Biochemist: The target is a helix-turn-helix domain-containing protein from Actinomycetota: MAKWGKEKTVAELLRARAPRDTEEERKIRKLAGSRHAPGDWIFRARIISLSWQGLRATRIAEELGCHPKTVRKRLHRFNEGGIGGLADRPGPGRKPRITQDQRSTAP

The starting binder is a 70-residue minibinder: QEREVQAAFEALMILFLEAEDEESELFYLQLAKAFAEKHSHTERQRKFKDFFDEELKELEKKEKKKKKKQ

A model of the two together, with the target as the first chain:
């Protein structure tokens, strides 16, 4: 099937950068196949591995049963920070703080 | 304290995975194992511990084989 347009979106073109060296590639592939690592690390490594195999974000999302937005987020983070980009970032796990929820609700 | 423990596990994972040789891998795995022995109270912490324990066992087997072949 010939491609329709020359105006592919950035999201359609997004992929993991090439491995820096054979060790980075080996480590990502091993993590993707790990049985013991935290599941989010395994999942994120699988995204990178599939991208290196040539799958684009929508195909990866189909393979892994997740949203394409999640795949794109992980591709961007890997491209920015390498293996460090697979790590959790602080933020969304915060609970409401007592000072914020209790009696400071009347700003 | 729990956020600091989680951050430490994430950092140890990065340090291990980014290590460039087997000596550095072993060093970070030993640090990670020691840390995990003190901090295995949550399911996530136990998953980190299990991962580091398995990786250390694999590296030790690999080192043993290499010494015998040299």
């Amino acid at each position: 099937m010939a491609k329709w347009g020359k105006e592919k979106t950035v999201a359609e073109l997004l992929r993991a950068r090439a491995p820096r060296d054979t060790e980075e590639e080996r480590k990502i592939r091993k993590l993707a196949g790990s049985r013991h690592a935290p599941g989010d690390w395994i999942f994120r490594a699988r995204i990178i591995s599939l991208s290196w195999q040539g799958l684009r974000a929508t195909r990866i999302a189909e393979e892994l049963g997740c949203h394409p937005k999640t795949v794109r987020k992980r591709l961007h983070r890997f491209n920015e920070g390498g293996i460090g980009g697979l790590a959790d970032r602080p933020g969304p796990g915060r609970k409401p703080r007592i000072t914020q929820d209790q009696r400071s609700t009347a700003p | 304290q729990e956020r600091e423990v989680q951050a430490a596990f994430e950092a140890l994972m990065i340090l291990f995975l980014e290590a460039e040789d087997e000596e550095s891998e072993l060093f970070y795995l030993q640090l990670a194992k020691a840390f995990a022995e003190k901090h295995s109270h949550t399911e996530r912490q136990r998953k980190f511990k299990d991962f580091f324990d398995e990786e250390l066992k694999e590296l030790e087997k690999k080192e043993k084989k290499k010494k015998k072949k040299q």

What does the site look like?

Structural biologist: The target offers hydrophobic surface at Leu31, Trp41 and Ile83, plus a loop running from Ser34 to Pro38. Its charged residues include Lys27, Lys30, Asp40 and Asp88. Every structure and outcome we discuss is computed rather than measured.

Biochemist: Let's call the best design so far the reference. Does the candidate with R3L and F48M weaken or strengthen the association?

Structural biologist: It is predicted to weaken it greatly. In the binder's third helix, Phe48 rests against target Pro38 and Trp41, whereas Met48 keeps only Pro38. In the first helix, Leu3 removes a positive charge near target Arg94 but finds no lasting partner. Losing the aromatic packing may outweigh that relief.

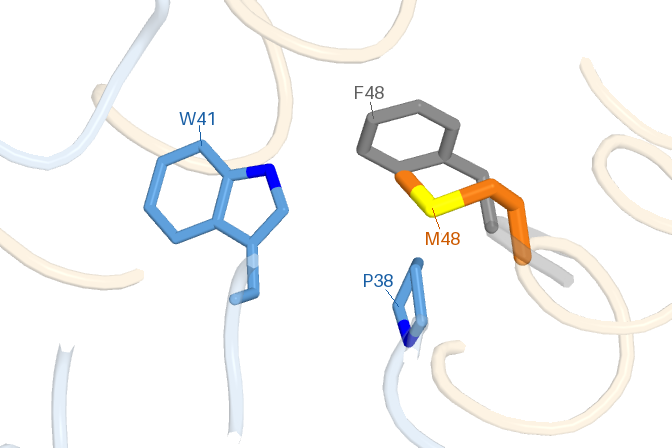
F48M beside target Pro38 and Trp41, with the old side chain gray, the new one orange and target residues blue. Dashes in these pictures mark polar contacts in a single prediction; only those that persist from model to model count as bonds in the text.

Biochemist: Would E18D with D50P help or hurt the interaction?

Structural biologist: Hurt, and badly, by prediction. Binder Glu18 lies against target Ile83, which the shorter Asp18 only grazes. Binder position 50 hardly reaches target His36 either way, but proline lacks a backbone NH and could disrupt the third helix.

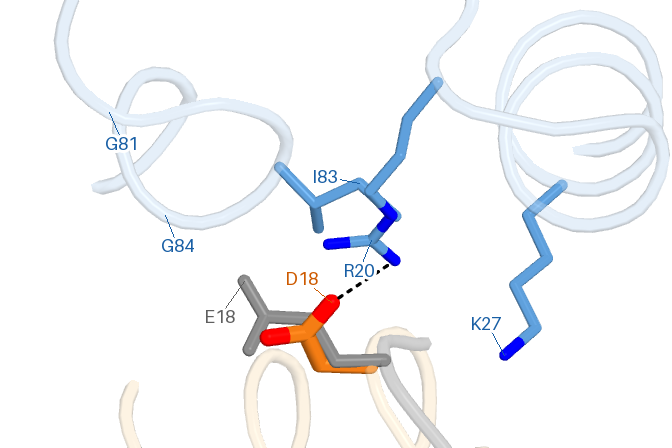
E18D with target Arg20, Lys27, Ile83 and Gly84.

Biochemist: Could R3W with F48M weaken the interaction?

Structural biologist: Yes, a large loss is expected. Binder Trp3 makes no stable contact, and Met48 again misses target Trp41. Two different residues at position 3 give the same outcome, which casts suspicion on F48M without isolating it.

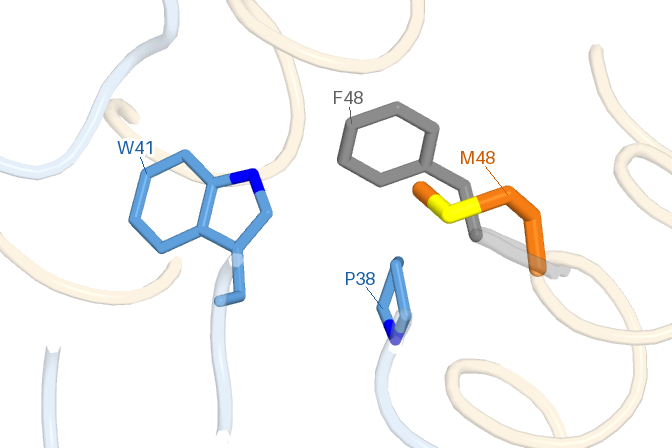
F48M next to target Pro38 and Trp41.

Biochemist: Relative to the reference, is the candidate with E25D and R44Y a tighter or a looser binder?

Structural biologist: Tighter, as modelled, so it becomes the reference. Binder Arg44 forms a salt bridge with target Asp40. Tyr44 instead hydrogen-bonds to Asp40 and lays its ring against both that residue and Pro38. In the binder's second helix, Asp25 preserves the salt bridge to target Lys27.

Elsewhere, binder Phe16 gains packing and a backbone hydrogen bond with Lys27, and binder Ile14 reaches target Ile83, though binder Gln6 and Glu10 lose hydrogen bonds. The added packing may explain the gain, but neither mutation can be credited alone.

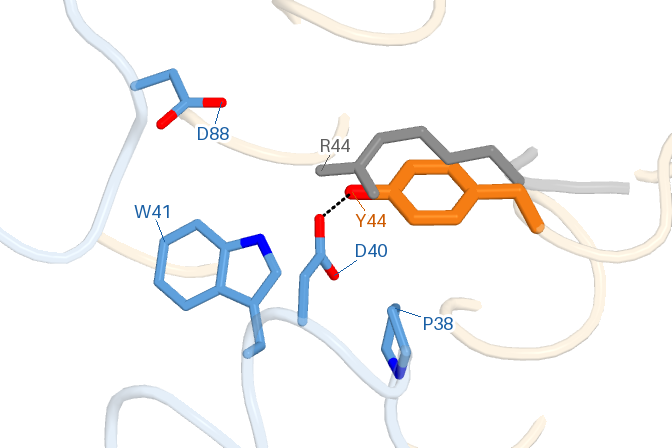
R44Y among target Pro38, Asp40, Trp41 and Asp88.

Biochemist: Would L17V with A19T be expected to raise or lower binding?

Structural biologist: Lower it sharply, most likely. Binder Val17 keeps Leu17's contacts with target Lys27 and Ile83 but trades Trp41 for Ile28. In the binder's loop, Thr19 keeps the backbone hydrogen bond to Lys27 and adds another. These contacts don't readily explain the drop, though beta-branched valine may suit the first helix poorly.

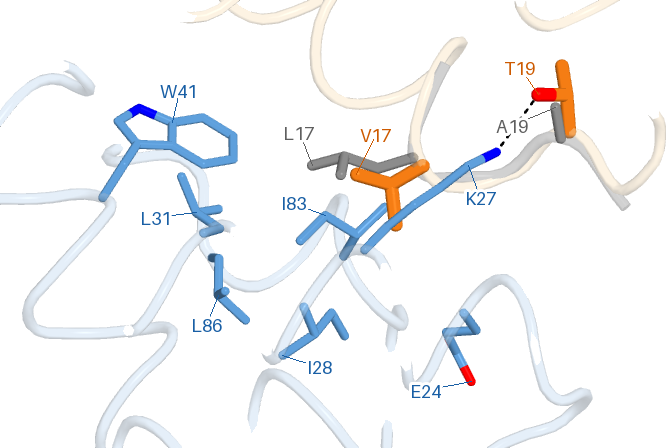
L17V and A19T with target Lys27, Ile28, Trp41 and Ile83.

Biochemist: Does A19F with F48W weaken or strengthen the association?

Structural biologist: It weakens it severely in the prediction. In the reference, binder Ala19 bonds through its backbone to target Lys27, and Phe48 meets target Pro38 and Trp41. The candidate cannot be placed reliably, so its contacts are unknown. Both side chains grow, making crowding a possibility.

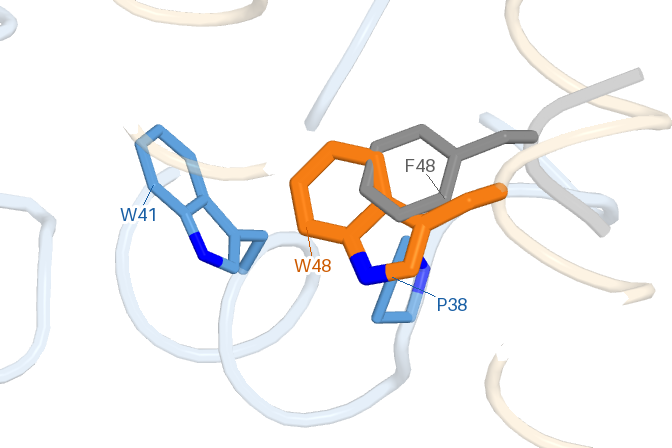
F48W with target Pro38 and Trp41.

Biochemist: Would I14F with F51Q help or hurt?

Structural biologist: It should hurt a great deal. Binder Ile14 normally sits against target Trp41, Ile83 and Gly84, while Phe51 covers target Leu31, Ser34 and Ala37. Again no trustworthy arrangement emerges. Extra bulk at 14 or the loss of a hydrophobic ring at 51 could be responsible.

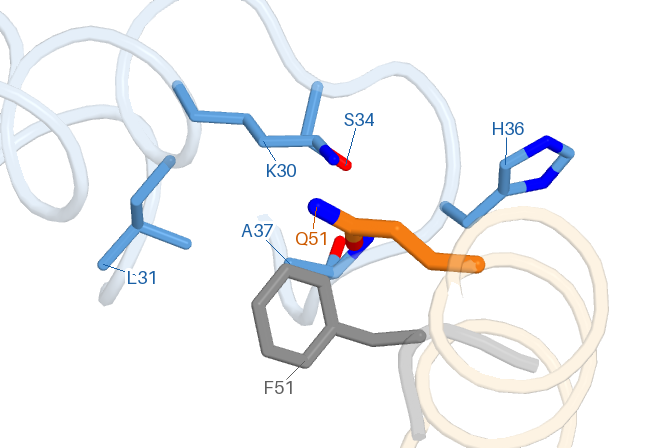
F51Q laid onto the earlier design's pose, near target Leu31, Ser34, His36 and Ala37.

Biochemist: Could D25E with F48W weaken the interaction?

Structural biologist: Yes, weaker binding is predicted. Binder Trp48 still touches target Pro38 and Trp41, but the binder shifts, and both position 25 and Phe16 let go of target Lys27. Glu25 does form that salt bridge in the starting design, so the larger ring may be what displaces things.

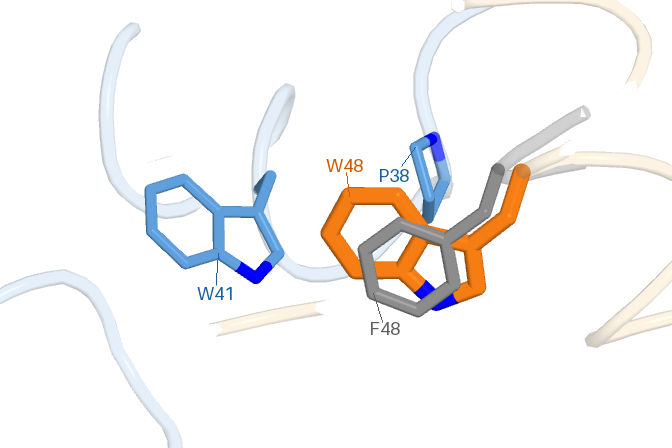
F48W by target Pro38 and Trp41, with the old binder laid onto the new pose.

Biochemist: Is the candidate with F9L and D53E tighter or looser than the reference?

Structural biologist: Neither; its predicted affinity is about the same. These positions, in the binder's first and third helices, have no persistent target contact before or after. The reference stays.

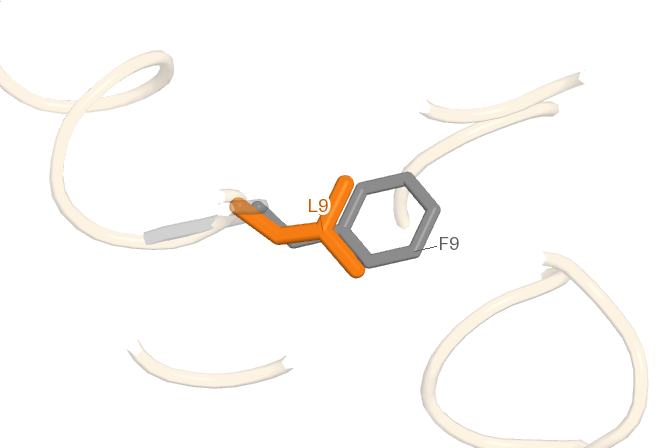
F9L, with no target residue close enough to be drawn.

Biochemist: Would D25R with E58I raise or lower binding?

Structural biologist: The expectation is much lower binding. Binder Arg25 loses the salt bridge to target Lys27, as suits a charge reversal, and binder Phe16 also leaves that lysine. Binder position 58 only brushes target Lys30 with either side chain, so position 25 seems the likelier cause.

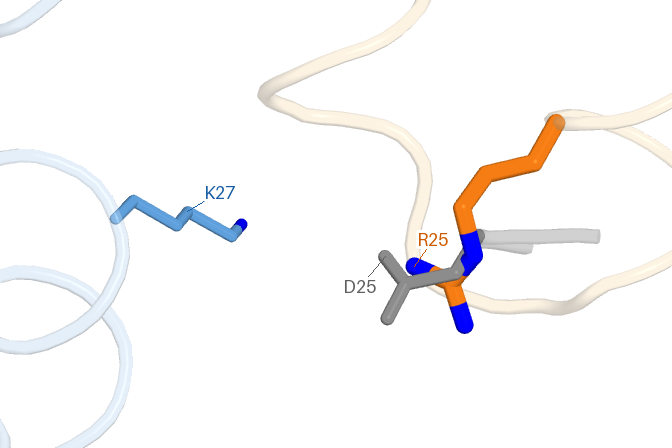
D25R and target Lys27.

Biochemist: Does A19N with D25S weaken or strengthen the association?

Structural biologist: It weakens the modelled association substantially. Target Lys27 loses both the backbone hydrogen bond from binder Ala19 and the salt bridge from Asp25, and the replacements scarcely reach it. Binder Ile14 also slips off target Ile83. Holding that lysine appears to matter.

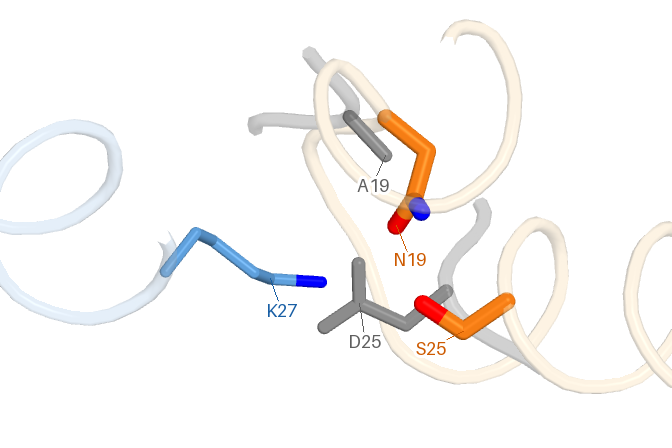
D25S and A19N around target Lys27.

Biochemist: Would D25P with D50E help or hurt?

Structural biologist: Hurt, according to the prediction. Binder Glu50 leans on target His36 just as Asp50 does. Binder Pro25, however, has no charge to pair with target Lys27, and binder Phe16 loses its hold there too, which plausibly accounts for the decline.

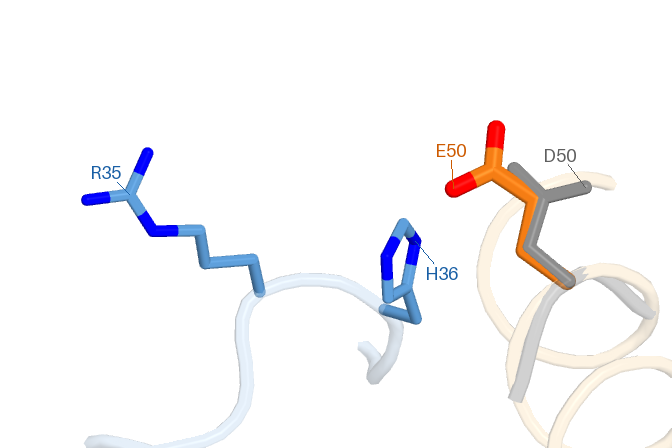
D50E near target Arg35 and His36, with the old binder laid onto the new pose.

Biochemist: Could K47R with F51Y weaken the interaction?

Structural biologist: Unlikely; it is predicted to strengthen it, and both mutations join the reference. Binder Lys47 simply rests on target Ala37 and Pro38. Arg47 extends that packing to His36 and hydrogen-bonds to the backbone of target Arg35, His36 and Ala37. Its flat guanidinium group, rich in donors, seems well suited to a loop's exposed carbonyls. Binder Tyr51 keeps a ring on target Leu31 and Ala37 while exchanging Ser34 for His36. Either mutation, or both, may supply the gain.

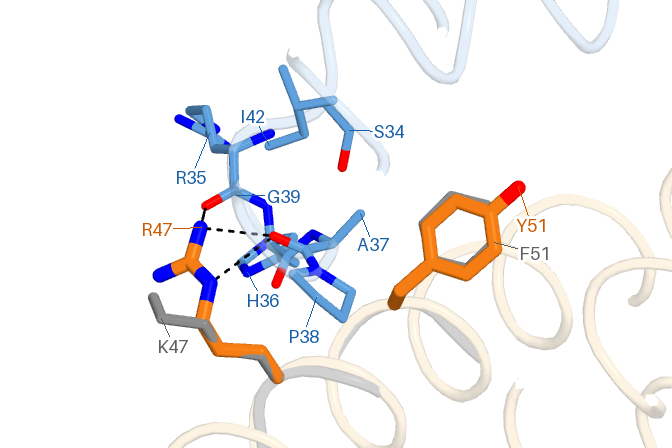
K47R and F51Y along target Ser34, Arg35, His36, Ala37 and Pro38.

Biochemist: Is the candidate with R47Q and E55K tighter or looser than this reference?

Structural biologist: Far looser, as computed. Binder Gln47 touches only target Pro38, giving up the hydrogen bonds to the loop. Binder Lys55 loses Glu55's packing and salt bridge with target Lys30. Both losses could loosen the third helix's grip.

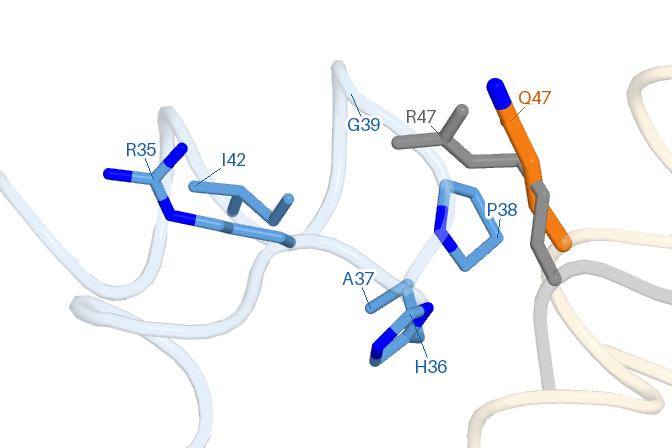
R47Q beside target Arg35, His36, Ala37 and Pro38.

Biochemist: Would E18R with D50S be expected to raise or lower binding?

Structural biologist: Neither; predicted binding hardly moves. Binder Arg18 stays against target Ile83 and adds backbone-mediated hydrogen bonds with target Arg20 and Gly81. Binder Ser50 keeps touching target His36 and also hydrogen-bonds to it. Perhaps these bonds merely replace ones to water. Neither mutation is kept.

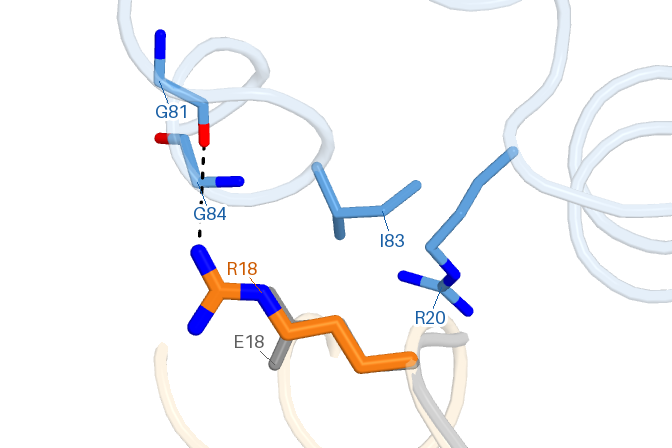
E18R with target Arg20, Gly81, Ile83 and Gly84.

Biochemist: Does K49R with D50S weaken or strengthen the association?

Structural biologist: It does neither in the model, so the reference stands. Binder position 49 has no regular target partner either way. Ser50 again hydrogen-bonds to target His36, but binder Arg47 loses its bond to that residue's backbone, possibly an even trade.

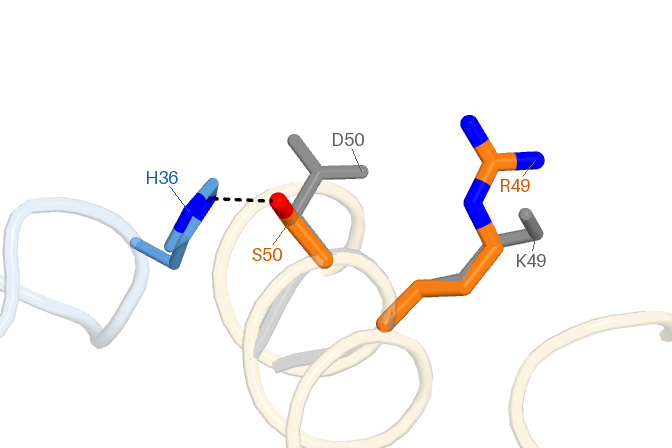
D50S and K49R with target His36.

Biochemist: Would L12Y with E18Q help or hurt?

Structural biologist: Neither, really, by prediction, and they are not carried forward. Binder position 12 remains uninvolved, and Gln18 meets target Ile83 as Glu18 does. With the arginine result, this suggests that reach matters more than charge at 18.

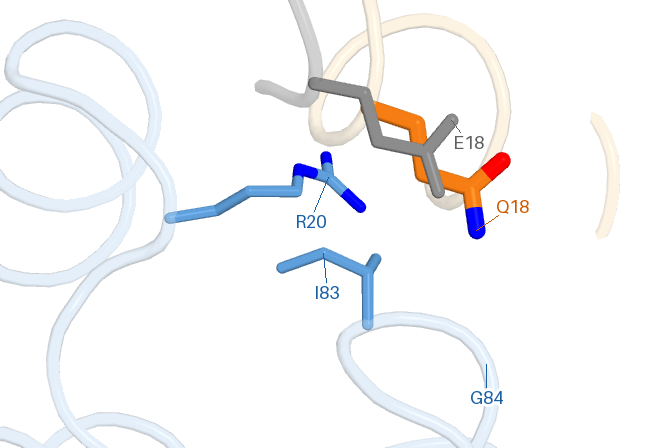
E18Q near target Arg20, Ile83 and Gly84.

Biochemist: Could E10Q with L17M weaken the interaction?

Structural biologist: Unlikely; binding is expected to stay similar. Binder Gln10 removes a negative charge near target Asp40 and Asp88, bonds to Asp88's backbone, and moves from Trp41 to Ala87. Binder Met17 retains target Lys27, Leu31 and Ile83 while swapping Trp41 for Ile28. Valine makes that swap too, so it alone probably doesn't explain the valine candidate's drop.

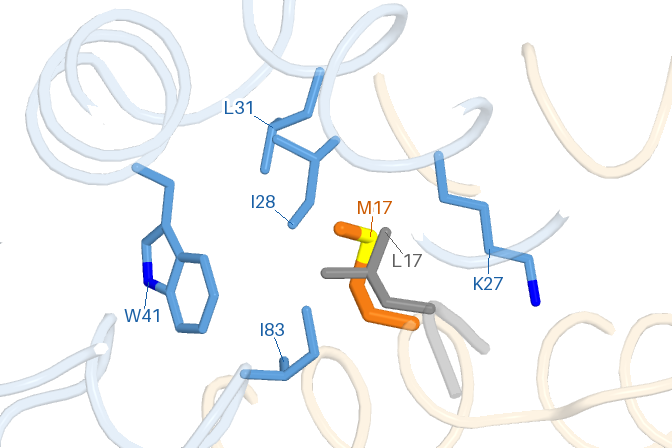
L17M among target Lys27, Ile28, Leu31, Trp41 and Ile83.

Biochemist: Which design comes out best overall?

Structural biologist: The one carrying E25D, R44Y, K47R and F51Y. It is predicted to bind far better than the start, with a confidently modelled interface.

Its sequence is: QEREVQAAFEALMILFLEAEDEESDLFYLQLAKAFAEKHSHTEYQRRFKDYFDEELKELEKKEKKKKKKQ

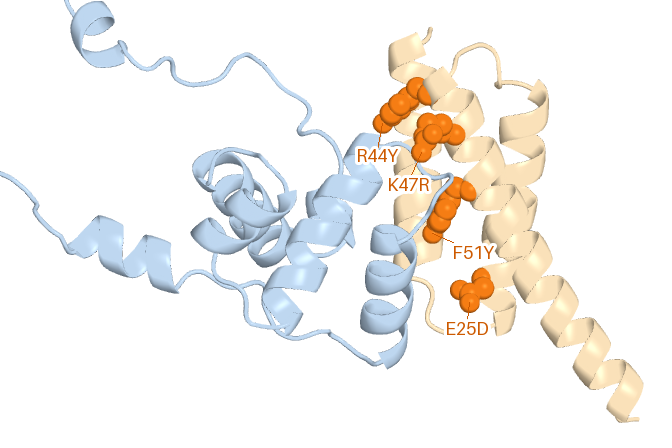
The whole final complex, with the target pale blue, the binder pale orange and side chains that differ from the start as orange spheres.

Biochemist: So what does this target want from a binder?

Structural biologist: The predictions favor hydrophobic side chains at binder positions 13, 14 and 17, covering target Trp41, Ile83 and Leu31. On the third helix they favor aromatic rings: Tyr44 against target Pro38 and Asp40, Phe48 against Pro38 and Trp41, and Tyr51 against Leu31, His36 and Ala37.

Around that core, they favor binder Arg47 bonding to the target loop's backbone, and binder Glu55 and Glu58 pairing with target Lys30. Target Lys27 is best held by binder Asp25 together with the backbones of Phe16 and Ala19. Binder positions 9, 12, 49 and 53 tolerate the substitutions tried, and 18 accepts long polar side chains.

Because the mutations come in pairs, individual blame is an inference. Still, the predictions argue against methionine or tryptophan at 48, losing the ring at 51 or the arginine at 47, enlarging Ala19, removing the negative charge at 25 or 55, and putting proline into the helices.